The target was a putative NUDIX family NTP pyrophosphohydrolase from Phenylobacterium. Its binding site combined an aromatic and aliphatic patch, a cluster of glutamates, and a polar, largely basic region.

The target's sequence: MSAGKASSGANAGSAGLLVYRRRLDGPQVLLVHPGGPFWRGKELRAWSFPKGRIRQWEQPLAAARREFGEETGLEVDGPFLPLSPVRRSGGGLTFCWMTEADLDLSKARSNTFELMDRRGAPRSLPEIDAYEYCDAELALARIHKSLLPVLDEALRHLGVGPGRPVSGT

The starting design, a 75-residue minibinder: MPRIPPELRPAFEIYRKSKYARESLERILDQNDIDLDLEDDDAYAILTPLFLAGSTSDEATARLKELARERRRRR

A model of the two together, with the target as the first chain:
Amino acid sequence: MSAGKASSGANAGSAGLLVYRRRLDGPQVLLVHPGGPFWRGKELRAWSFPKGRIRQWEQPLAAARREFGEETGLEVDGPFLPLSPVRRSGGGLTFCWMTEADLDLSKARSNTFELMDRRGAPRSLPEIDAYEYCDAELALARIHKSLLPVLDEALRHLGVGPGRPVSGT
Amino acid sequence: MPRIPPELRPAFEIYRKSKYARESLERILDQNDIDLDLEDDDAYAILTPLFLAGSTSDEATARLKELARERRRRR
């Protein structure tokens, strides 16, 4: 096993962190909505969990935790359960972990990005404009298509699955 | 074939390195099963004027589908 070998740096992949909490009516997962006008009003298949590119020589879990901190301003302590990687559009993999935390989303703060307006002036906008703990049904409707397998696996760990009784409709 | 008009090159260089632009491209490609490389400069050439105009992702989607078809055709 060649764990810890750095990639060439061109296709290091992405890493993300799926935070969940337990409620009486089932688990909830933390999703985030992309900021900026390009995504305004897009709800279905537009949400994600915090994730981002793995830097050269960075361990994927460390990248997932770094990106979570940058995009939320919050920290989680683990333990972290690895989930199966998924293929990104355009190549490369997204490595994911899940962990339990009941975070105070009123304290969440996003890092920013710059956007040029029509006059050529820069505007600084939050990368994430909404944070929400979603139940399974809402999360499955909202999440980015490429991340559905990650969410499905996480929900199975949490006792929520796509099981349908064949004879018991 | 899409190319960068010279007057848009400074904005293109900014957006080509932008996390926001790259993640927006990735989401559109995923949402619509578009087979394009995230490193495709012509994709960013399409996105640049749309970002400047304050366009929605729907307009970008149509243009990116056209680019993908161009990449598939033999010359």
């Amino acid at each position: 096993m060649s764990a810890g070998k750095a990639s060439s740096g061109a296709n290091a992949g992405s890493a993300g962190l799926l935070v969940y909490r337990r409620r009486l009516d089932g688990p909830q997962v933390l999703l985030v909505h992309p900021g900026g006008p390009f995504w305004r009003g897009k709800e279905l298949r537009a949400w994600s969990f915090p994730k981002g590119r793995i830097r050269q020589w960075e361990q994927p879990l460390a990248a997932a935790r770094r990106e979570f901190g940058e995009e939320t301003g919050l920290e989680v302590d683990g333990p972290f359960l690895p989930l199966s990687p998924v293929r990104r559009s355009g190549g490369g993999l997204t490595f994911c972990w899940m962990t339990e935390a009941d975070l105070d989303l009123s304290k969440a703060r996003s890092n920013t990005f710059e956007l040029m307006d029509r006059r050529g002036a820069p505007r600084s906008l939050p990368e994430i404009d909404a944070y929400e703990y979603c139940d399974a049904e809402l999360a499955l409707a909202r999440i980015h298509k490429s991340l559905l397998p990650v969410l499905d696996e996480a929900l199975r760990h949490l006792g929520v699955g796509p099981g349908r009784p064949v004879s018991g409709t | 074939m899409p190319r960068i008009p010279p007057e848009l090159r400074p904005a293109f260089e900014i957006y080509r390195k932008s996390k926001y632009a790259r993640e927006s491209l990735e989401r559109i490609l995923d949402q619509n099963d578009i087979d394009l490389d995230l490193e495709d400069d012509d994709a960013y050439a399409i996105l640049t004027p749309l970002f400047l105009a304050g366009s929605t992702s729907d307009e970008a989607t149509a243009r990116l589908k056209e680019l993908a078809r161009e990449r598939r055709r033999r010359r």

The binder laid its second helix across this site, with support from the other three. All structures and binding changes here came from a computer model's assessment of each variant's interface, and none was measured. Throughout, swapped residues are the binder's, and the partners they touch are the target's.

With the starting design as the baseline, trial 1 combined p.Lys19Arg, p.Arg22Leu and p.Ala60Val. In helix 2, Lys19 formed salt bridges with Glu67, Glu71 and Glu127, and Arg22 sat near the like-charged Arg53 and Arg88. Ala60, in helix 4, touched Phe38. Predicted affinity fell. Arg19 kept the bridges, Leu22 met Arg53 and Val60 stayed on Phe38, but binder Ser57 lost its backbone hydrogen bond to Phe38, perhaps displaced by the bulkier valine.

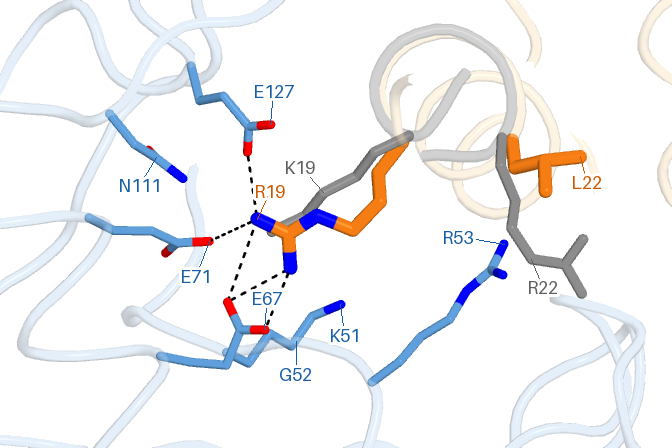
The swaps p.Lys19Arg and p.Arg22Leu, with old side chains gray, new ones orange, and target residues including Arg53, Glu67 and Glu71 blue. Here and below, any dashes link polar atoms that lie close in one sampled model; a bond that most other predictions lack is treated as absent in the text.

Trial 2 paired p.Ile28Thr in helix 2 with p.Phe51Ile in helix 3. Ile28 had rested on Phe38 and Trp39, and Phe51 on Phe38 and Leu115. The result was a fall in predicted affinity. Thr28 only grazed the rings and Ile51 lost Leu115, so the smaller side chains probably buried less hydrophobic surface.

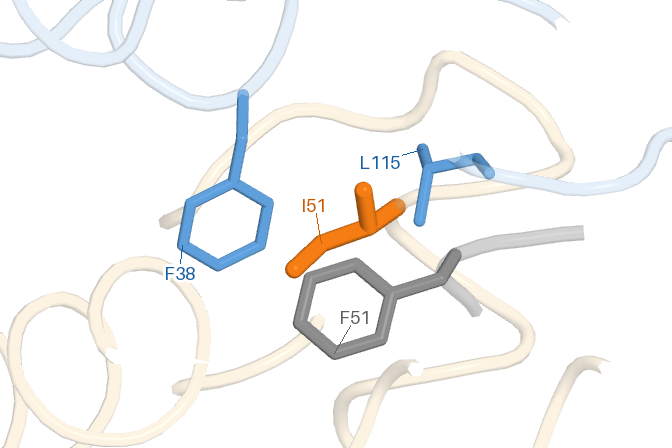
The swap p.Phe51Ile beside target Phe38 and Leu115.

Next came p.Gln31Asn and p.Ser57Ala. Gln31, in helix 2, lay against Arg45, while Ser57, in helix 4, contacted Phe38 and Trp39. Predicted affinity rose, and this became the baseline. Asn31 hydrogen-bonded to the backbones of Arg45 and Lys145, and Ala57 kept serine's contacts. The shorter amide may have fitted better, or alanine may have suited its aromatic neighbours.

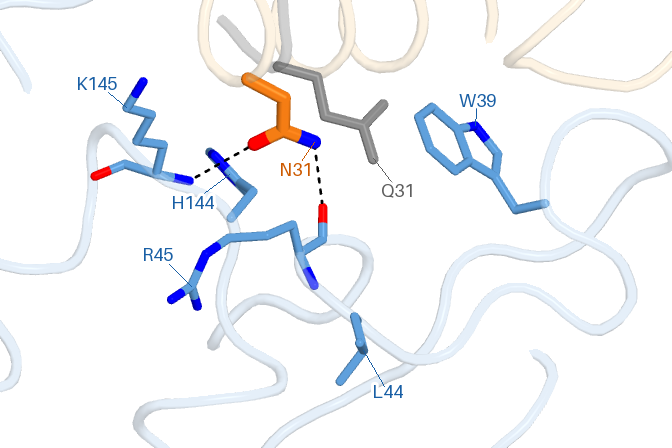
The swap p.Gln31Asn near target Arg45, His144 and Lys145.

Trial 4 brought p.Ala11Lys and p.Leu52Ile. Ala11, in helix 1, had brushed Met116, and Leu52, in helix 3, leaned on Asp117 and Arg118. Predicted affinity held about level, and the baseline stayed. Both new residues made only glancing contacts, suggesting that leucine's packing there mattered little or was compensated.

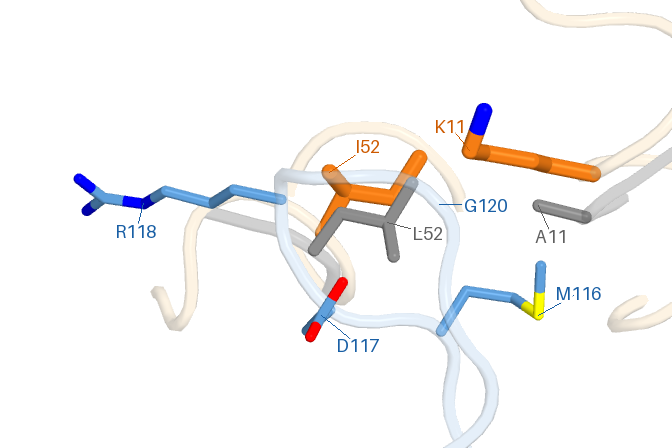
The swaps p.Leu52Ile and p.Ala11Lys with target Met116, Asp117 and Arg118.

Trial 5 altered loops through p.Ser18Glu, p.Asp33Met and p.Leu36Ile. Ser18 had skimmed Leu115, Asp33 paired with Lys145, and Leu36 scarcely reached Gly90. Here predicted affinity fell. Glu18 settled against Phe113, Ile36 had no lasting partner, and neutral Met33 gave up the salt bridge, a plausible cost.

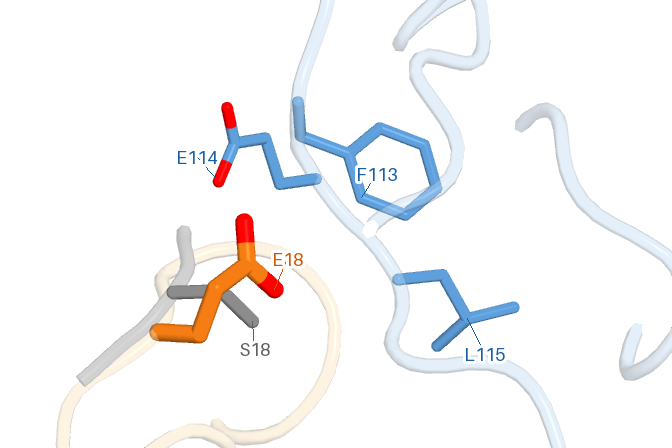
The swap p.Ser18Glu beside target Phe113, Glu114 and Leu115.

In trial 6, the swaps were p.Tyr15Trp and p.Glu26Phe. Tyr15, in helix 1, had touched Leu115, and Glu26, in helix 2, bridged to Lys51 and Arg88. Predicted affinity fell. Trp15 left Leu115 and merely grazed Phe38, while Phe26 spread over Arg88, Ser89, His144 and Ser146. That packing apparently could not repay the lost charge pairing and hydrophobic contact.

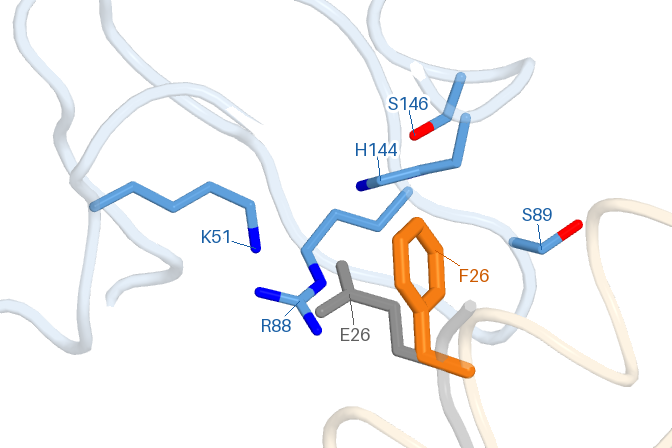
The swap p.Glu26Phe among target Lys51, Arg88 and His144.

Trial 7 made p.Leu52Phe and p.Asp58His. Leu52 had lain against Asp117 and Arg118, and Asp58, in helix 4, paired with Lys42. Predicted affinity fell sharply. Phe52 held Arg118 through packing and a backbone hydrogen bond, but His58 found no stable partner. Losing the salt bridge may have contributed.

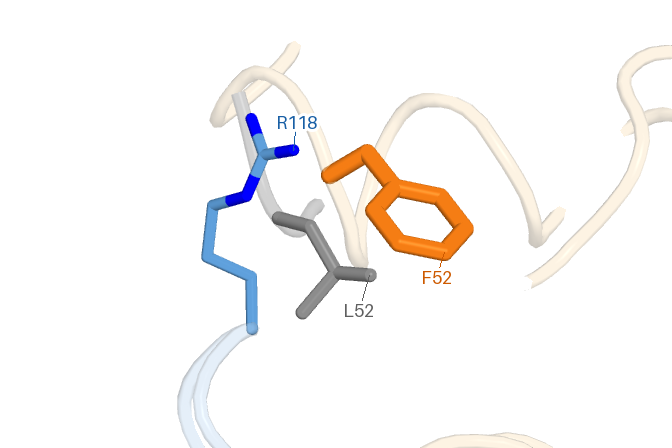
The swap p.Leu52Phe at target Arg118, with the old binder laid onto the new pose.

Then came p.Tyr15Glu and p.Phe51Arg. Both rings had touched Leu115, and Phe51 also reached Pro37, Phe38 and Leu125. Predicted affinity fell steeply. The model could not place the binder reliably, plausibly because charged groups are costly to bury against a hydrophobic patch.

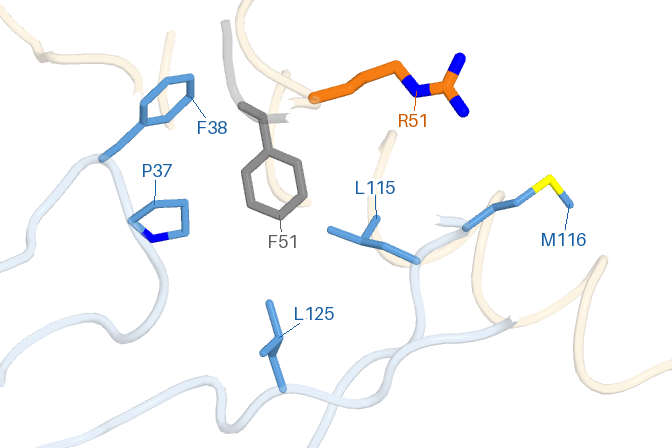
The swap p.Phe51Arg, laid onto the earlier pose, near target Phe38, Leu115 and Leu125.

Trial 9 joined p.Ile14Gln with p.Tyr20Ala. Ile14, in helix 1, had touched Met116. Tyr20, in helix 2, nestled among Gly35, Gly36, Phe38, Trp39 and Phe113, hydrogen-bonding to the target's backbone. Predicted affinity rose, and both swaps entered the baseline. Gln14 met Leu115 and bonded to the backbone of Met116, while Ala20 retained only Phe113. Binder Glu23 gained a salt bridge to Lys51, and binder Pro49 a backbone hydrogen bond to Arg118. These polar gains may have outweighed the ring's contacts.

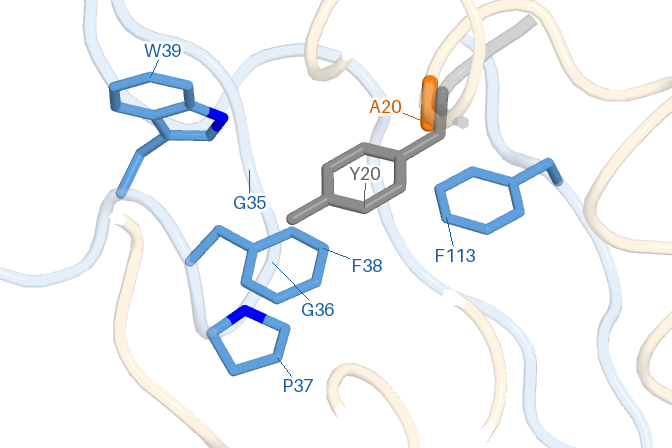
The swap p.Tyr20Ala among target Phe38, Trp39 and Phe113.

Trial 10 introduced p.Arg27Thr and p.Gly54Glu. Arg27, in helix 2, had contacted Pro34, Trp39 and His144 and bonded to the backbone of Ala46, while loop residue Gly54 brushed Pro37. Predicted affinity fell. Thr27 kept Trp39 and His144 and hydrogen-bonded to Arg88, Glu54 paired with Arg118, and binder Glu26 lost its bridge to Lys51. This mixture offered no clear explanation.

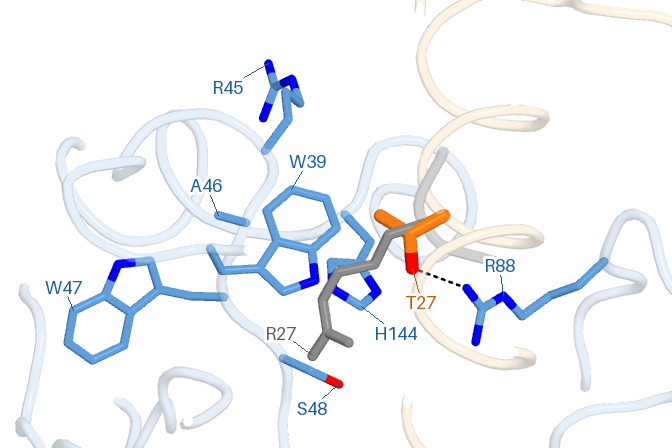
The swap p.Arg27Thr with target Trp39, Ala46, Arg88 and His144.

Trial 11 combined p.Lys19Ile, p.Asp30Arg and p.Ala53Ser. Lys19 had bridged to Glu67 and Glu71, Asp30 in the same helix hydrogen-bonded to Ser89 and Ser146, and Ala53 skimmed Arg118. A large fall in predicted affinity followed, with no dependable placement of the binder. Removing a positive charge from the acidic cluster and adding one to the basic region probably mismatched both.

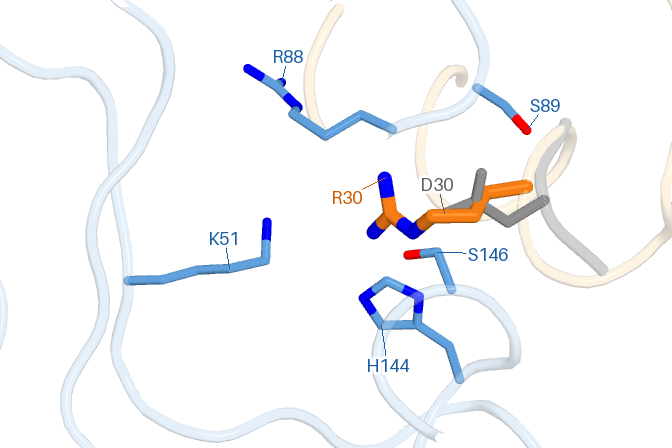
The swap p.Asp30Arg, laid onto the earlier pose, near target Arg88, Ser89 and Ser146.

Trial 12 preserved charge with p.Lys19Arg and p.Asp30Glu, lengthening the side chains that met those glutamates and serines. Predicted affinity fell heavily. The main direct bonds survived, but binder Ser18 lost Phe113, binder Glu26 lost Lys51, and binder Arg27 lost its bond to Ala46. Extra length may have disturbed the surrounding fit.

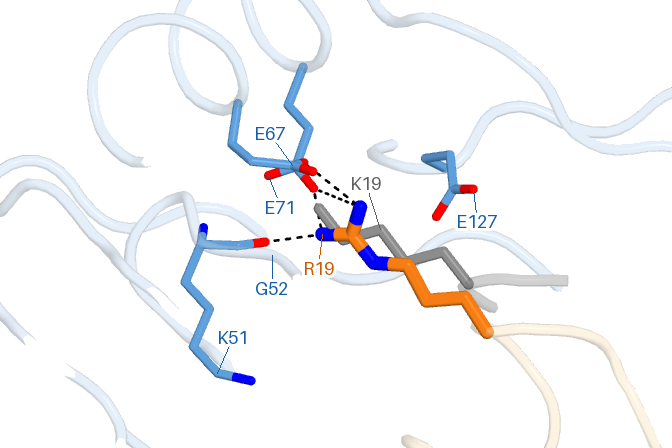
The swap p.Lys19Arg facing target Glu67, Glu71 and Glu127.

In trial 13, p.Asp30Ser accompanied p.Leu38Gln. Asp30 had held Ser89 and Ser146, and the binder's loop residue Leu38 rested on Gly90. Predicted affinity fell far below the baseline. With no trustworthy pose, new contacts could not be read, though losing aspartate's charge and reach was a possible cause.

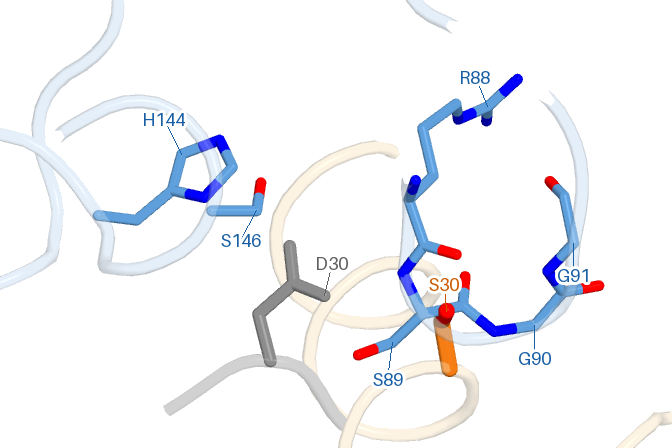
The swap p.Asp30Ser, laid onto the earlier pose, near target Ser89, Gly90 and Ser146.

Trial 14 made p.Leu50Asn and p.Ser55Thr. Leu50, in helix 3, had pressed against Phe38, and loop residue Ser55 lightly touched Pro37 and Phe38. Predicted affinity fell markedly. Asn50 still met Phe38 and Thr55 grazed it, but a polar amide was probably a poor substitute for leucine against that ring.

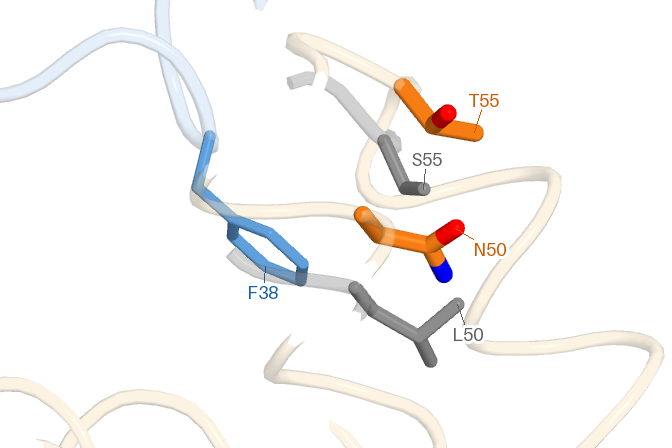
The swaps p.Leu50Asn and p.Ser55Thr around target Phe38.

Next were p.Gln14Asn and p.Gly54Tyr. Gln14 had engaged Leu115 and the backbone of Met116, while Gly54 hardly reached Pro37. The fall in predicted affinity was large. The binder shifted, and neither new residue kept a steady contact. Asparagine may have been too short for the backbone bond, or tyrosine may have distorted the glycine's loop.

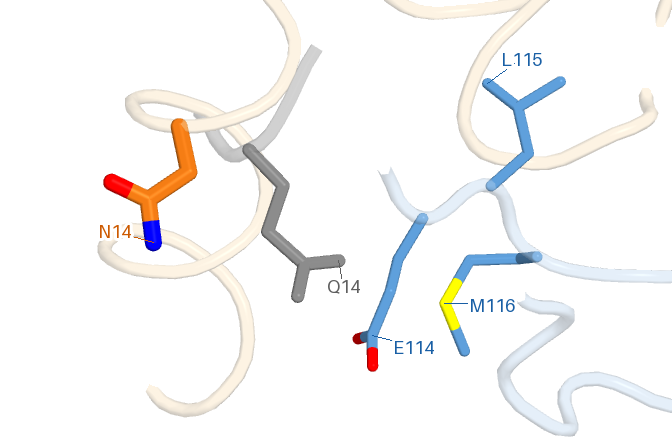
The swap p.Gln14Asn alongside target Glu114, Leu115 and Met116.

Trial 16 combined p.Pro2Val, p.Arg27Thr and p.Thr56Ser. In the loops, Pro2 had no regular partner and Thr56 brushed Phe38, while Arg27 contacted Pro34, Trp39, Ala46 and His144. Predicted affinity rose, making this the baseline. Val2 stayed free and Ser56 touched only lightly, but Thr27 hydrogen-bonded to Arg88 and His144. Binder Glu23 and Asp30 gained salt bridges to Arg88, perhaps because a competing positive charge had gone. Since trial 10 also contained Thr27, the accompanying swaps evidently mattered.

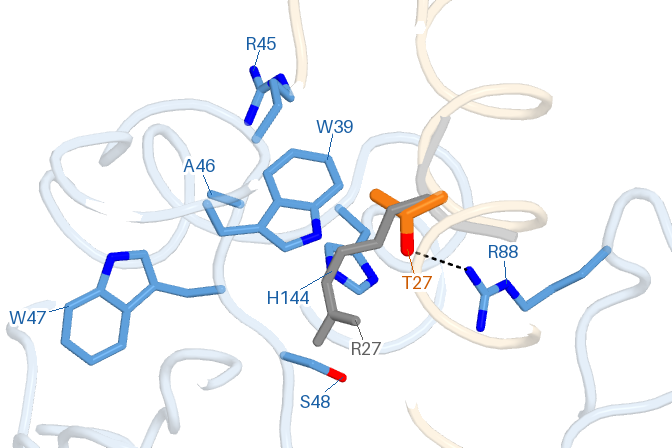
The swap p.Arg27Thr among target Trp39, Arg88 and His144.

Trial 17 paired p.Asn31Trp with p.Phe51Ile. Asn31 had bonded to the backbones of Arg45 and Lys145, and Phe51 covered Gly36, Pro37, Phe38, Leu115 and Leu125. Predicted affinity fell sharply, and the binder's position became uncertain. Tryptophan probably could not mimic the small amide, nor isoleucine the broad ring.

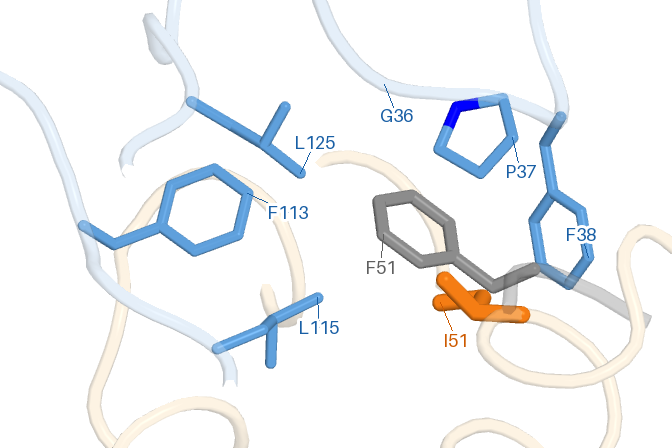
The swap p.Phe51Ile with target Pro37, Phe38, Leu115 and Leu125.

Trial 18 brought p.Ser24Gly and p.Phe51Leu. Ser24, in helix 2, had hydrogen-bonded to Trp39, and Phe51 covered the same hydrophobic patch. Predicted affinity fell. Gly24 lost the bond, and Leu51 kept Pro37, Phe38 and Leu115 but missed Gly36 and Leu125. Either loss could have mattered, as could glycine's tendency to loosen helices.

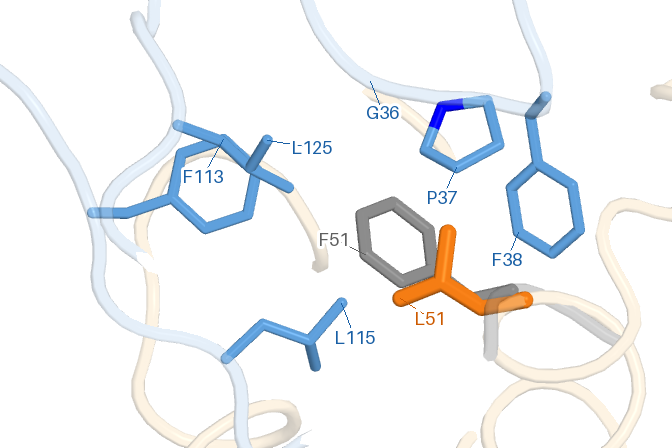
The swap p.Phe51Leu with target Gly36, Phe38, Leu115 and Leu125.

The best design was therefore that of trial 16, carrying p.Pro2Val, p.Ile14Gln, p.Tyr20Ala, p.Arg27Thr, p.Gln31Asn, p.Thr56Ser and p.Ser57Ala. Its interface was confidently modelled, and its predicted affinity had risen far above the start.

Its sequence: MVRIPPELRPAFEQYRKSKAARESLETILDNNDIDLDLEDDDAYAILTPLFLAGSSADEATARLKELARERRRRR

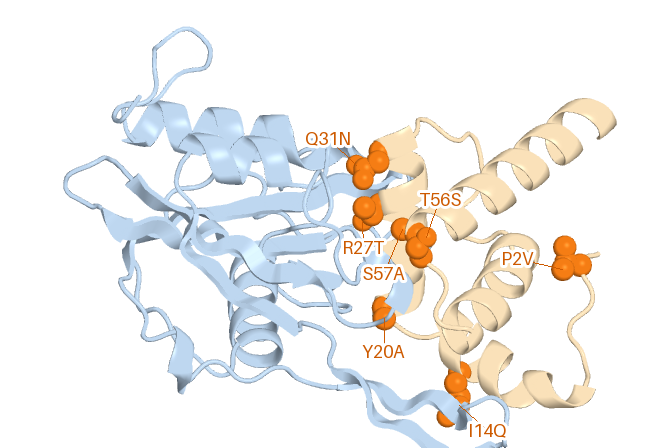
The final complex, with the target pale blue, the binder pale orange, and side chains that differ from the start as orange spheres.

So what did this target want from a binder? Because swaps always came in groups, the lessons for single positions remained inferences. Along binder helix 2, the predictions favored matched charge and reach: Lys19 at the target's glutamates, Glu23 and Glu26 toward Arg88, and Asp30 among Arg88, Ser89 and Ser146. The binder's Ser24 and Thr27 supplied compact hydrogen-bonding groups, and alanine sufficed at position 20. Its amides Gln14 and Asn31 reached the target's backbone, while its Asp33 and Asp58 paired with target lysines.

Against target Phe38, Trp39 and Leu115, the predictions favored hydrophobic cover from binder Tyr15, Ile28, Leu50 and especially Phe51, since every variant lacking that ring fared worse. They disfavored putting polar or charged groups on this patch, giving up the salt bridges to Lys42 and Lys145, and resizing the binder's Lys19 and Asp30, even with their charges preserved.